Q: The target is a bacterial YdhG-like domain-containing protein, with this sequence: MVEVNAGKWFDSVATDQQPIADRLRQLVFATVPCAVEEIKWSRPCYKVGGKLFCYLQTAKSHVTLGFQNGTSLDDPYGLLEGTGKDMRHTKIRSSAEINEVALLEQAAR

The starting nanobody, numbered sequentially along its chain, is: EVQLVESGGGLVQPGGSLRLSCAASGFTEDIDYYAWFRQAPGKEREFVAESGWNVPAYYGASVVGRFTMSRDDSKNTVYLQMNSLRAEDTAVYYCAADVDPDFDDFKLYWGQGTLVTVSS

A: All structures here are computed, and every verdict on binding is a prediction drawn from a modeled interface rather than a measurement.

Q: How does the first step, p.Tyr33Asp + p.Tyr59Phe, compare with the starting design?

A: It ranks far lower. The binder's Tyr33, in CDR1, rests against target Trp41 and Ser42, while Tyr59 in CDR2 only grazes target Val2. The variant has no reliable placement on the target. Trading a contacting ring for a short acid seems the likelier cause, but the pair cannot be separated. The starting design remains the current lead.

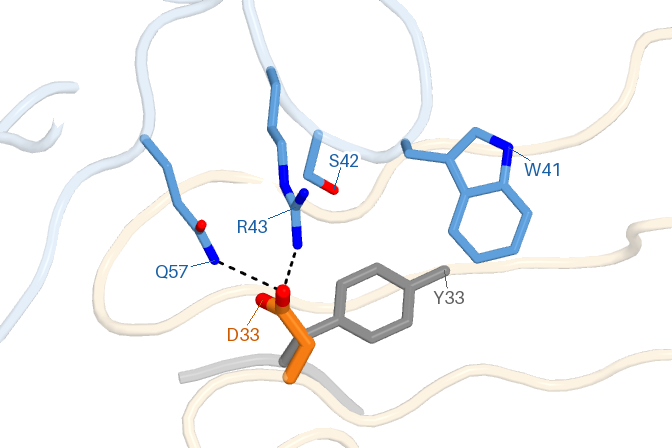
The p.Tyr33Asp substitution near target Trp41, Ser42, Arg43 and Gln57, with the old side chain gray, the new one orange and target residues blue. These views use one predicted model apiece and draw its polar contacts as dashes; a bond that most other predictions lack is treated as absent in the text.

Q: What about p.Asp32Gly + p.Tyr33Glu?

A: This pair also ranks far lower. In the current lead, Asp32 touches target Ala59, next to Tyr33's contact with Trp41 and Ser42. Glycine removes one side chain, and glutamate replaces an aromatic face with a flexible, charged arm. Either could contribute, and the variant's position is too uncertain to show new contacts.

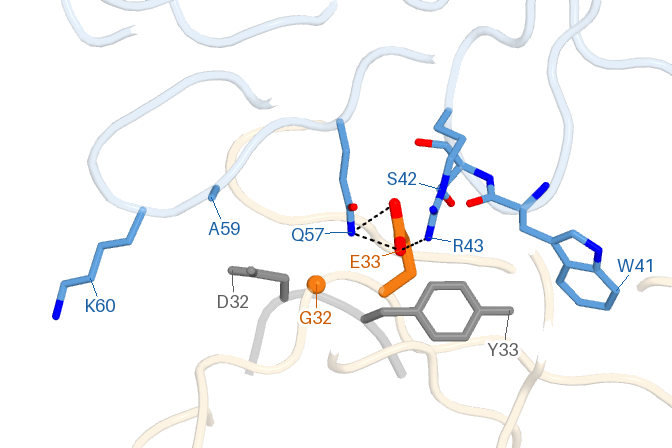
The p.Asp32Gly and p.Tyr33Glu substitutions near target Trp41, Ser42, Ala59 and Lys60.

Q: And p.Asp30Thr + p.Trp53Gln?

A: The result ranks far lower. Asp30 in CDR1 lies against target Lys60. Trp53 in CDR2 covers target Thr58, Ala59 and Lys60, and forms a backbone hydrogen bond to Thr58. The variant, which finds no dependable fit, gives up both an acid beside a lysine and a broad ring, so neither takes the blame alone.

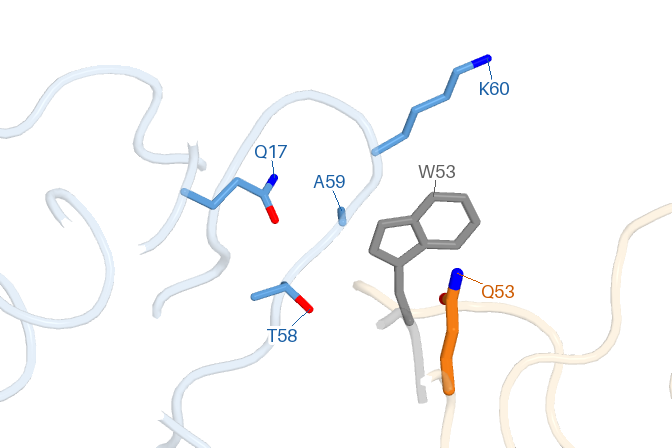
The p.Trp53Gln substitution beside target Gln17, Thr58, Ala59 and Lys60.

Q: What does p.Gly52Phe do?

A: It ranks lower. The backbone of this CDR2 glycine hydrogen-bonds to target Ser42, and with phenylalanine the binding arrangement becomes uncertain. Glycine allows close approach and unusual backbone angles, and a bulky ring may interfere with either.

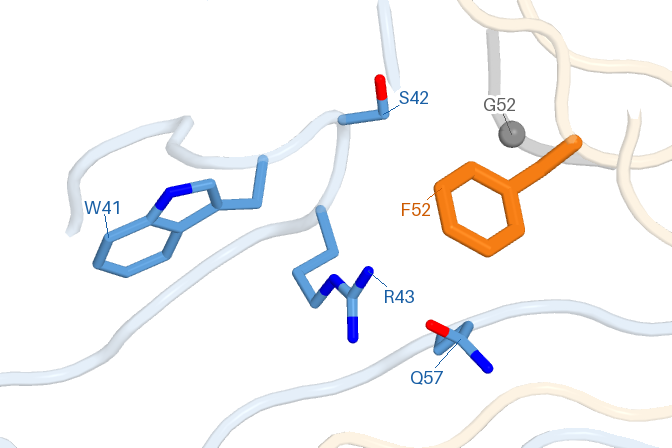
The p.Gly52Phe substitution near target Trp41, Ser42, Arg43 and Gln57.

Q: How does p.Trp53Asn fare?

A: On its own, it ranks far lower, with no trustworthy model of the complex. Asparagine could in principle keep the backbone bond to target Thr58, but it cannot span Thr58, Ala59 and Lys60 as the indole does. That suggests the tryptophan's broad surface matters.

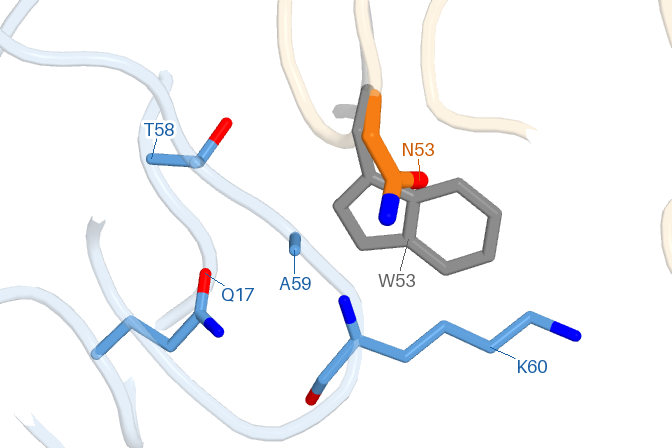
The p.Trp53Asn substitution beside target Gln17, Thr58, Ala59 and Lys60.

Q: What happens with p.Gly52Gln?

A: The design ranks far lower, and the glycine's bond to target Ser42 gives way to an unresolved interface. Glutamine is polar and flexible where phenylalanine is nonpolar and stiff, so their shared problem is probably the addition of a sizable side chain.

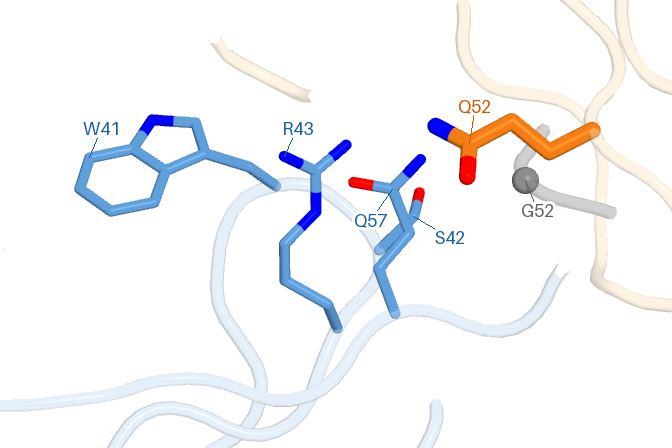
The p.Gly52Gln substitution near target Trp41, Ser42, Arg43 and Gln57.

Q: Over in CDR3, what comes of p.Phe103Glu?

A: It ranks about level with the current lead. Phe103 nestles against target Arg43, Tyr55 and Met87, whereas glutamate only brushes Met87. The binder's Asp104 also loses its hydrogen bond to the backbone of target Lys85. In exchange, binder Asp102 reaches target Gly82 and binder Phe106 reaches target Leu52, which may offset the losses. The substitution is not kept.

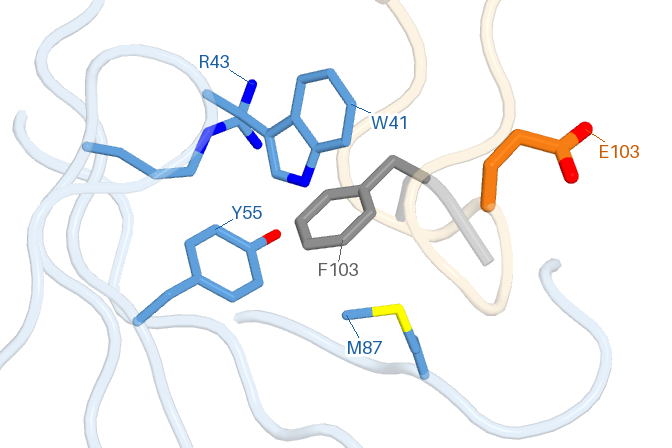
The p.Phe103Glu substitution among target Trp41, Arg43, Tyr55 and Met87.

Q: Staying in that loop, what about p.Lys107Ala?

A: That one ranks lower. Lys107 makes only glancing contact with target Thr83, yet the alanine variant has no well-defined placement. So faint a contact does not explain the drop.

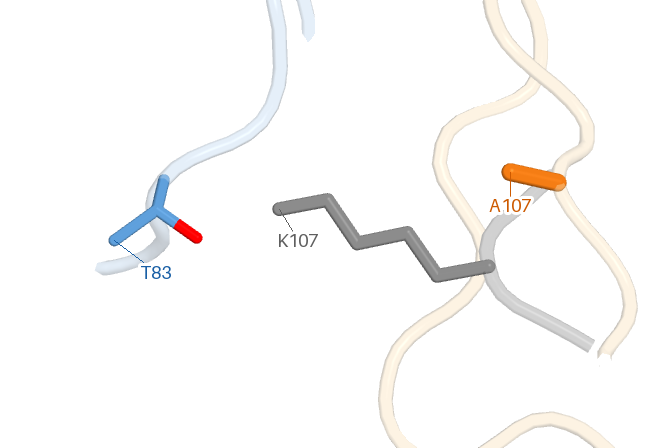
The p.Lys107Ala substitution near target Thr83.

Q: Where does p.Tyr58Arg land?

A: It ranks lower. The binder's Tyr58, in CDR2, sits against target Val4, Trp9 and Ser42. That patch is largely nonpolar and may be a poor home for arginine's charge, though the variant is modeled too uncertainly to confirm this.

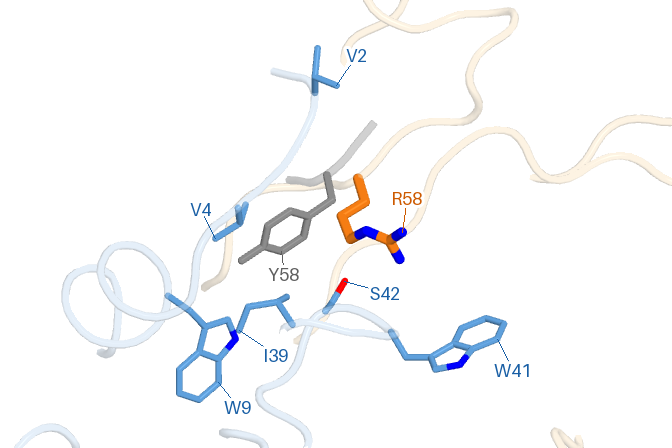
The p.Tyr58Arg substitution near target Val2, Val4, Trp9, Ile39, Trp41 and Ser42.

Q: And p.Tyr58Phe?

A: Phenylalanine ranks lower too. It keeps the ring that meets target Val4, Trp9 and Ser42 and sheds only the hydroxyl, yet no convincing complex emerges. Tyr58 shows no hydrogen bond to the target, so the contacts leave this unexplained. An aromatic ring alone is apparently not enough.

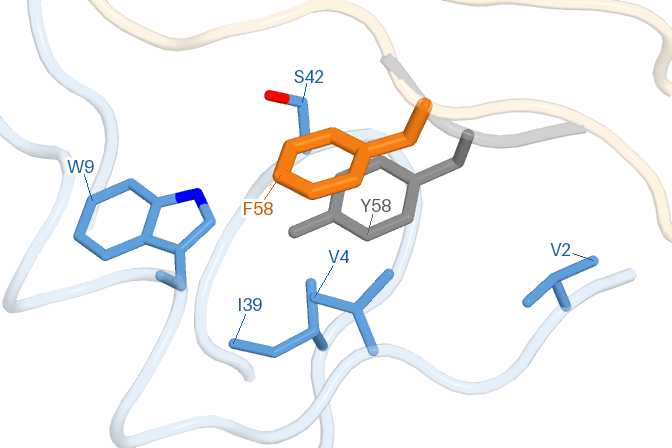
The p.Tyr58Phe substitution near target Val2, Val4, Trp9, Ile39 and Ser42.

Q: How does p.Lys107Ser do?

A: Like alanine, serine ranks lower and leaves the placement in doubt. The light touch on target Thr83 again offers little explanation. Both replacements remove length and positive charge, so the lysine may help organize the acid-rich CDR3, but that is conjecture.

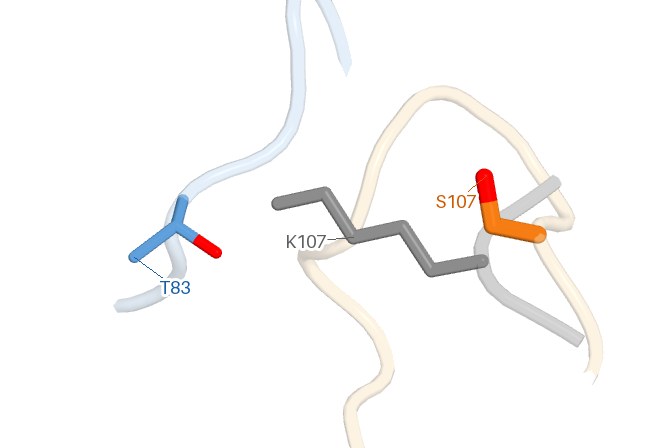
The p.Lys107Ser substitution near target Thr83, with the variant laid onto the earlier design's pose.

Q: What is the effect of p.Tyr33Arg?

A: The variant ranks lower, with no secure fit to replace the tyrosine's contact with target Trp41 and Ser42. This step isolates position 33. Together with the earlier pairs carrying acids there, it suggests the site prefers a neutral ring to a charge of either sign.

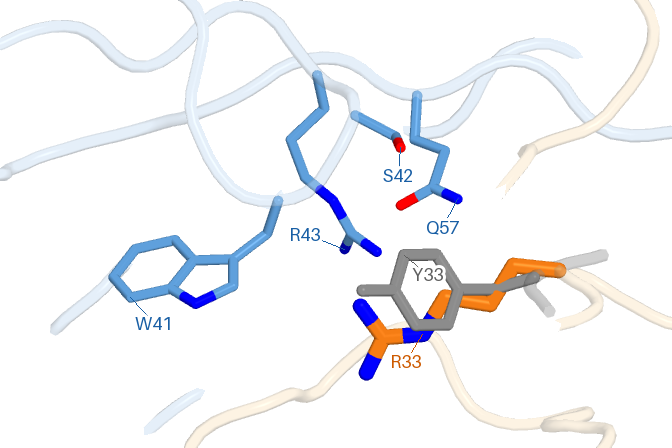
The p.Tyr33Arg substitution near target Trp41, Ser42, Arg43 and Gln57.

Q: What about p.Asp32Asn + p.Tyr58Ile?

A: The pair ranks higher and becomes the current lead. Asn32 keeps the aspartate's contact with target Ala59 while dropping its charge. Ile58 holds on to target Val4 but lets go of Trp9 and Ser42. A compact, branched hydrocarbon may suit the valine, and a neutral amide may sit more easily by the alanine. Neither substitution appears alone, so the credit stays with the pair.

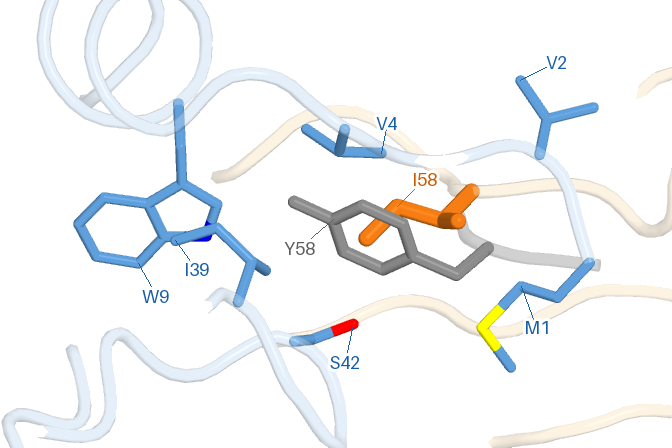
The p.Tyr58Ile substitution near target Met1, Val2, Val4, Trp9, Ile39 and Ser42.

Q: On that background, how does p.Glu50Leu + p.Phe106Asp fare?

A: Its rank is essentially unchanged. Glu50 in CDR2 touches target Trp41 and hydrogen-bonds to Ser42, including its backbone; leucine keeps only the Trp41 contact. Phe106 in CDR3 also leans on Trp41, while aspartate finds no lasting partner.

Elsewhere, binder Phe37, Phe47 and Ile58 come into contact with Trp41, as Tyr33 leaves Trp41 and Ser42 and Asn32 leaves Ala59. New nonpolar contacts seem to balance what is lost. The pair is not carried forward.

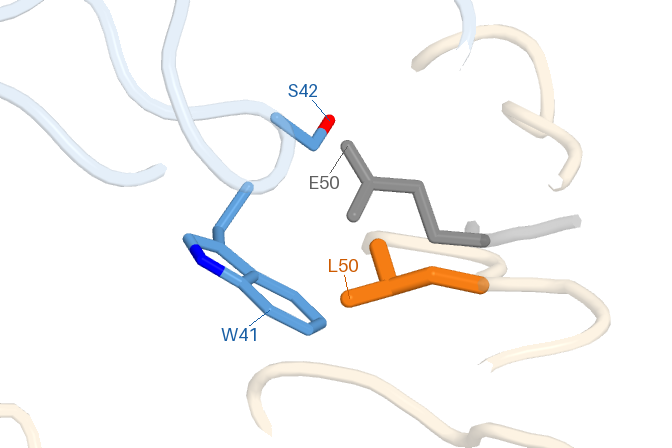
The p.Glu50Leu substitution beside target Trp41 and Ser42.

Q: What does p.Gly52Tyr give?

A: It ranks far lower and cannot be placed with confidence. In the current lead, Gly52 only skims target Ser42, so the glycine's value probably lies in the room or backbone shape it allows more than in a direct bond.

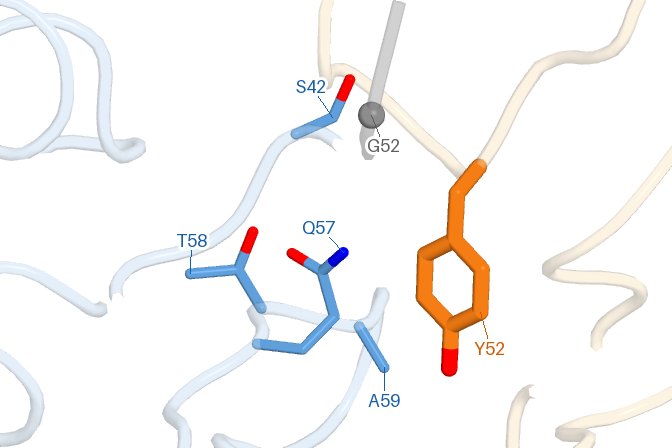
The p.Gly52Tyr substitution near target Ser42, Gln57, Thr58 and Ala59.

Q: And p.Asn54Gly, nearby in CDR2?

A: This ranks higher and takes over as the current lead. Asn54 rests against target Ala14, whereas Gly54 forms a backbone-to-backbone hydrogen bond with it. Removing the side chain plausibly lets the loop turn or approach closely enough to make that bond. The gain comes even though binder Phe103 loses touch with target Arg43, and binder Asp104 loses its contact and hydrogen bond with target Met87.

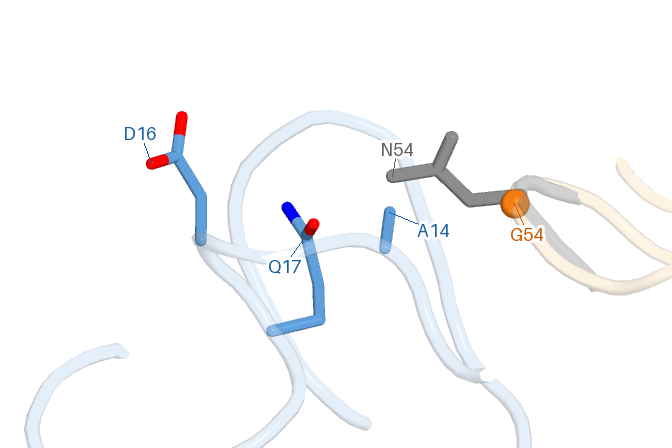
The p.Asn54Gly substitution near target Ala14, Asp16 and Gln17.

Q: With Gly54 in place, how does p.Gly52Phe do?

A: Here it ranks far lower. Gly52 still makes only slight contact with target Ser42, and the phenylalanine version again lacks a credible fit. A second glycine nearby does not appear to make room for the ring.

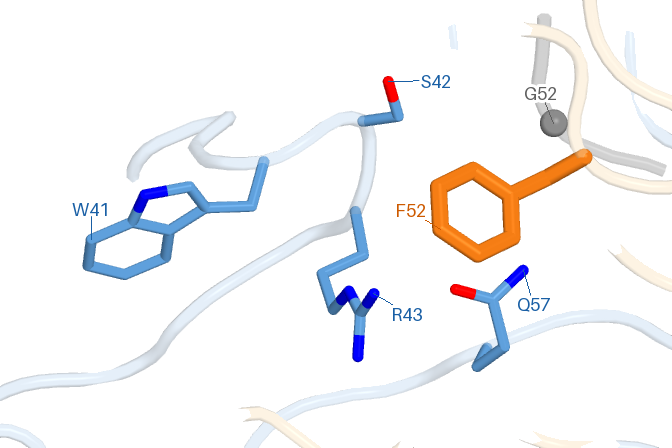
The p.Gly52Phe substitution near target Trp41, Ser42, Arg43 and Gln57.

Q: What comes of p.Asp105Asn?

A: The design ranks higher, and the substitution is kept. Asp105 in CDR3 puts a negative charge close to target Asp86. Asparagine, similar in size but neutral, lies against target Lys85 instead, so relief of repulsion is a likely reason. The binder's Ile58 also gains contact with target Met1, Pro101 a backbone hydrogen bond to target Tyr55, and Asp102 a bond to the backbone of target Thr83. Binder Glu50 loses some close contact with target Ser42 but still hydrogen-bonds to it.

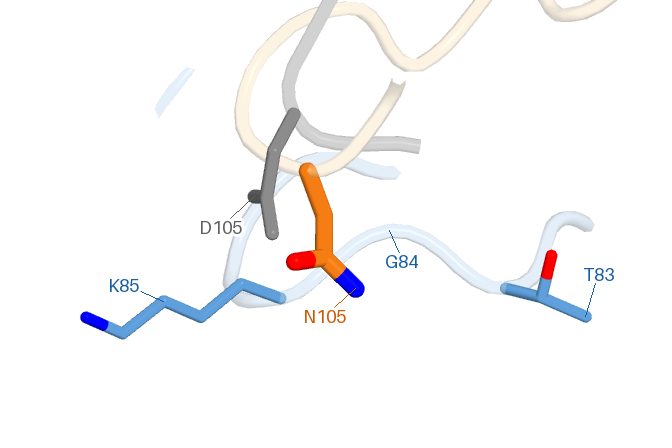
The p.Asp105Asn substitution near target Thr83, Gly84 and Lys85, with the old binder laid onto the new pose.

Q: Which design is best overall?

A: The one carrying p.Asp32Asn + p.Asn54Gly + p.Tyr58Ile + p.Asp105Asn. It ranks far higher than the start, although its predicted interface is only moderately certain. Its sequence is: EVQLVESGGGLVQPGGSLRLSCAASGFTEDINYYAWFRQAPGKEREFVAESGWGVPAIYGASVVGRFTMSRDDSKNTVYLQMNSLRAEDTAVYYCAADVDPDFDNFKLYWGQGTLVTVSS

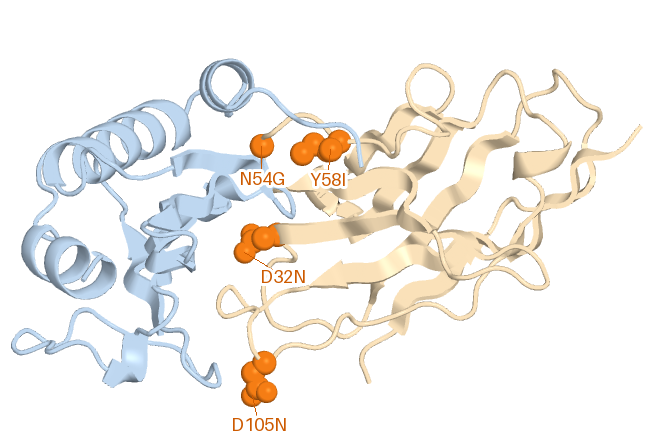
The whole final complex, with the target pale blue, the binder pale orange and the side chains that differ from the start as orange spheres.

Q: What does this target want from a binder?

A: In CDR1 and CDR2, the predictions favor broad rings at two positions: Tyr33 against target Trp41 and Ser42, and Trp53 by target Thr58, Ala59 and Lys60. They favor glycine at 52, and at 54, where the backbone can pair with target Ala14. Neutral Asn32 and branched Ile58 are favored as a pair, with Ile58 joining Phe47, Val55 and Val64 along the target's nonpolar amino-terminal stretch.

In CDR3, the final model has Asp98 forming a salt bridge with target Arg43, while Asp102 and Asp104 hydrogen-bond to the backbone of the target loop from Thr83 to Met87. These acids are untested by substitution. Position 105 is better neutral, probably because target Asp86 is near, and Lys107 is worth keeping for reasons the contacts do not reveal. Phe103, and Glu50 together with Phe106, tolerate the replacements tried without gaining from them.

The predictions argue against bulk at 52, charge at 33, smaller polar side chains at 53, arginine or phenylalanine at 58, and short side chains at 107.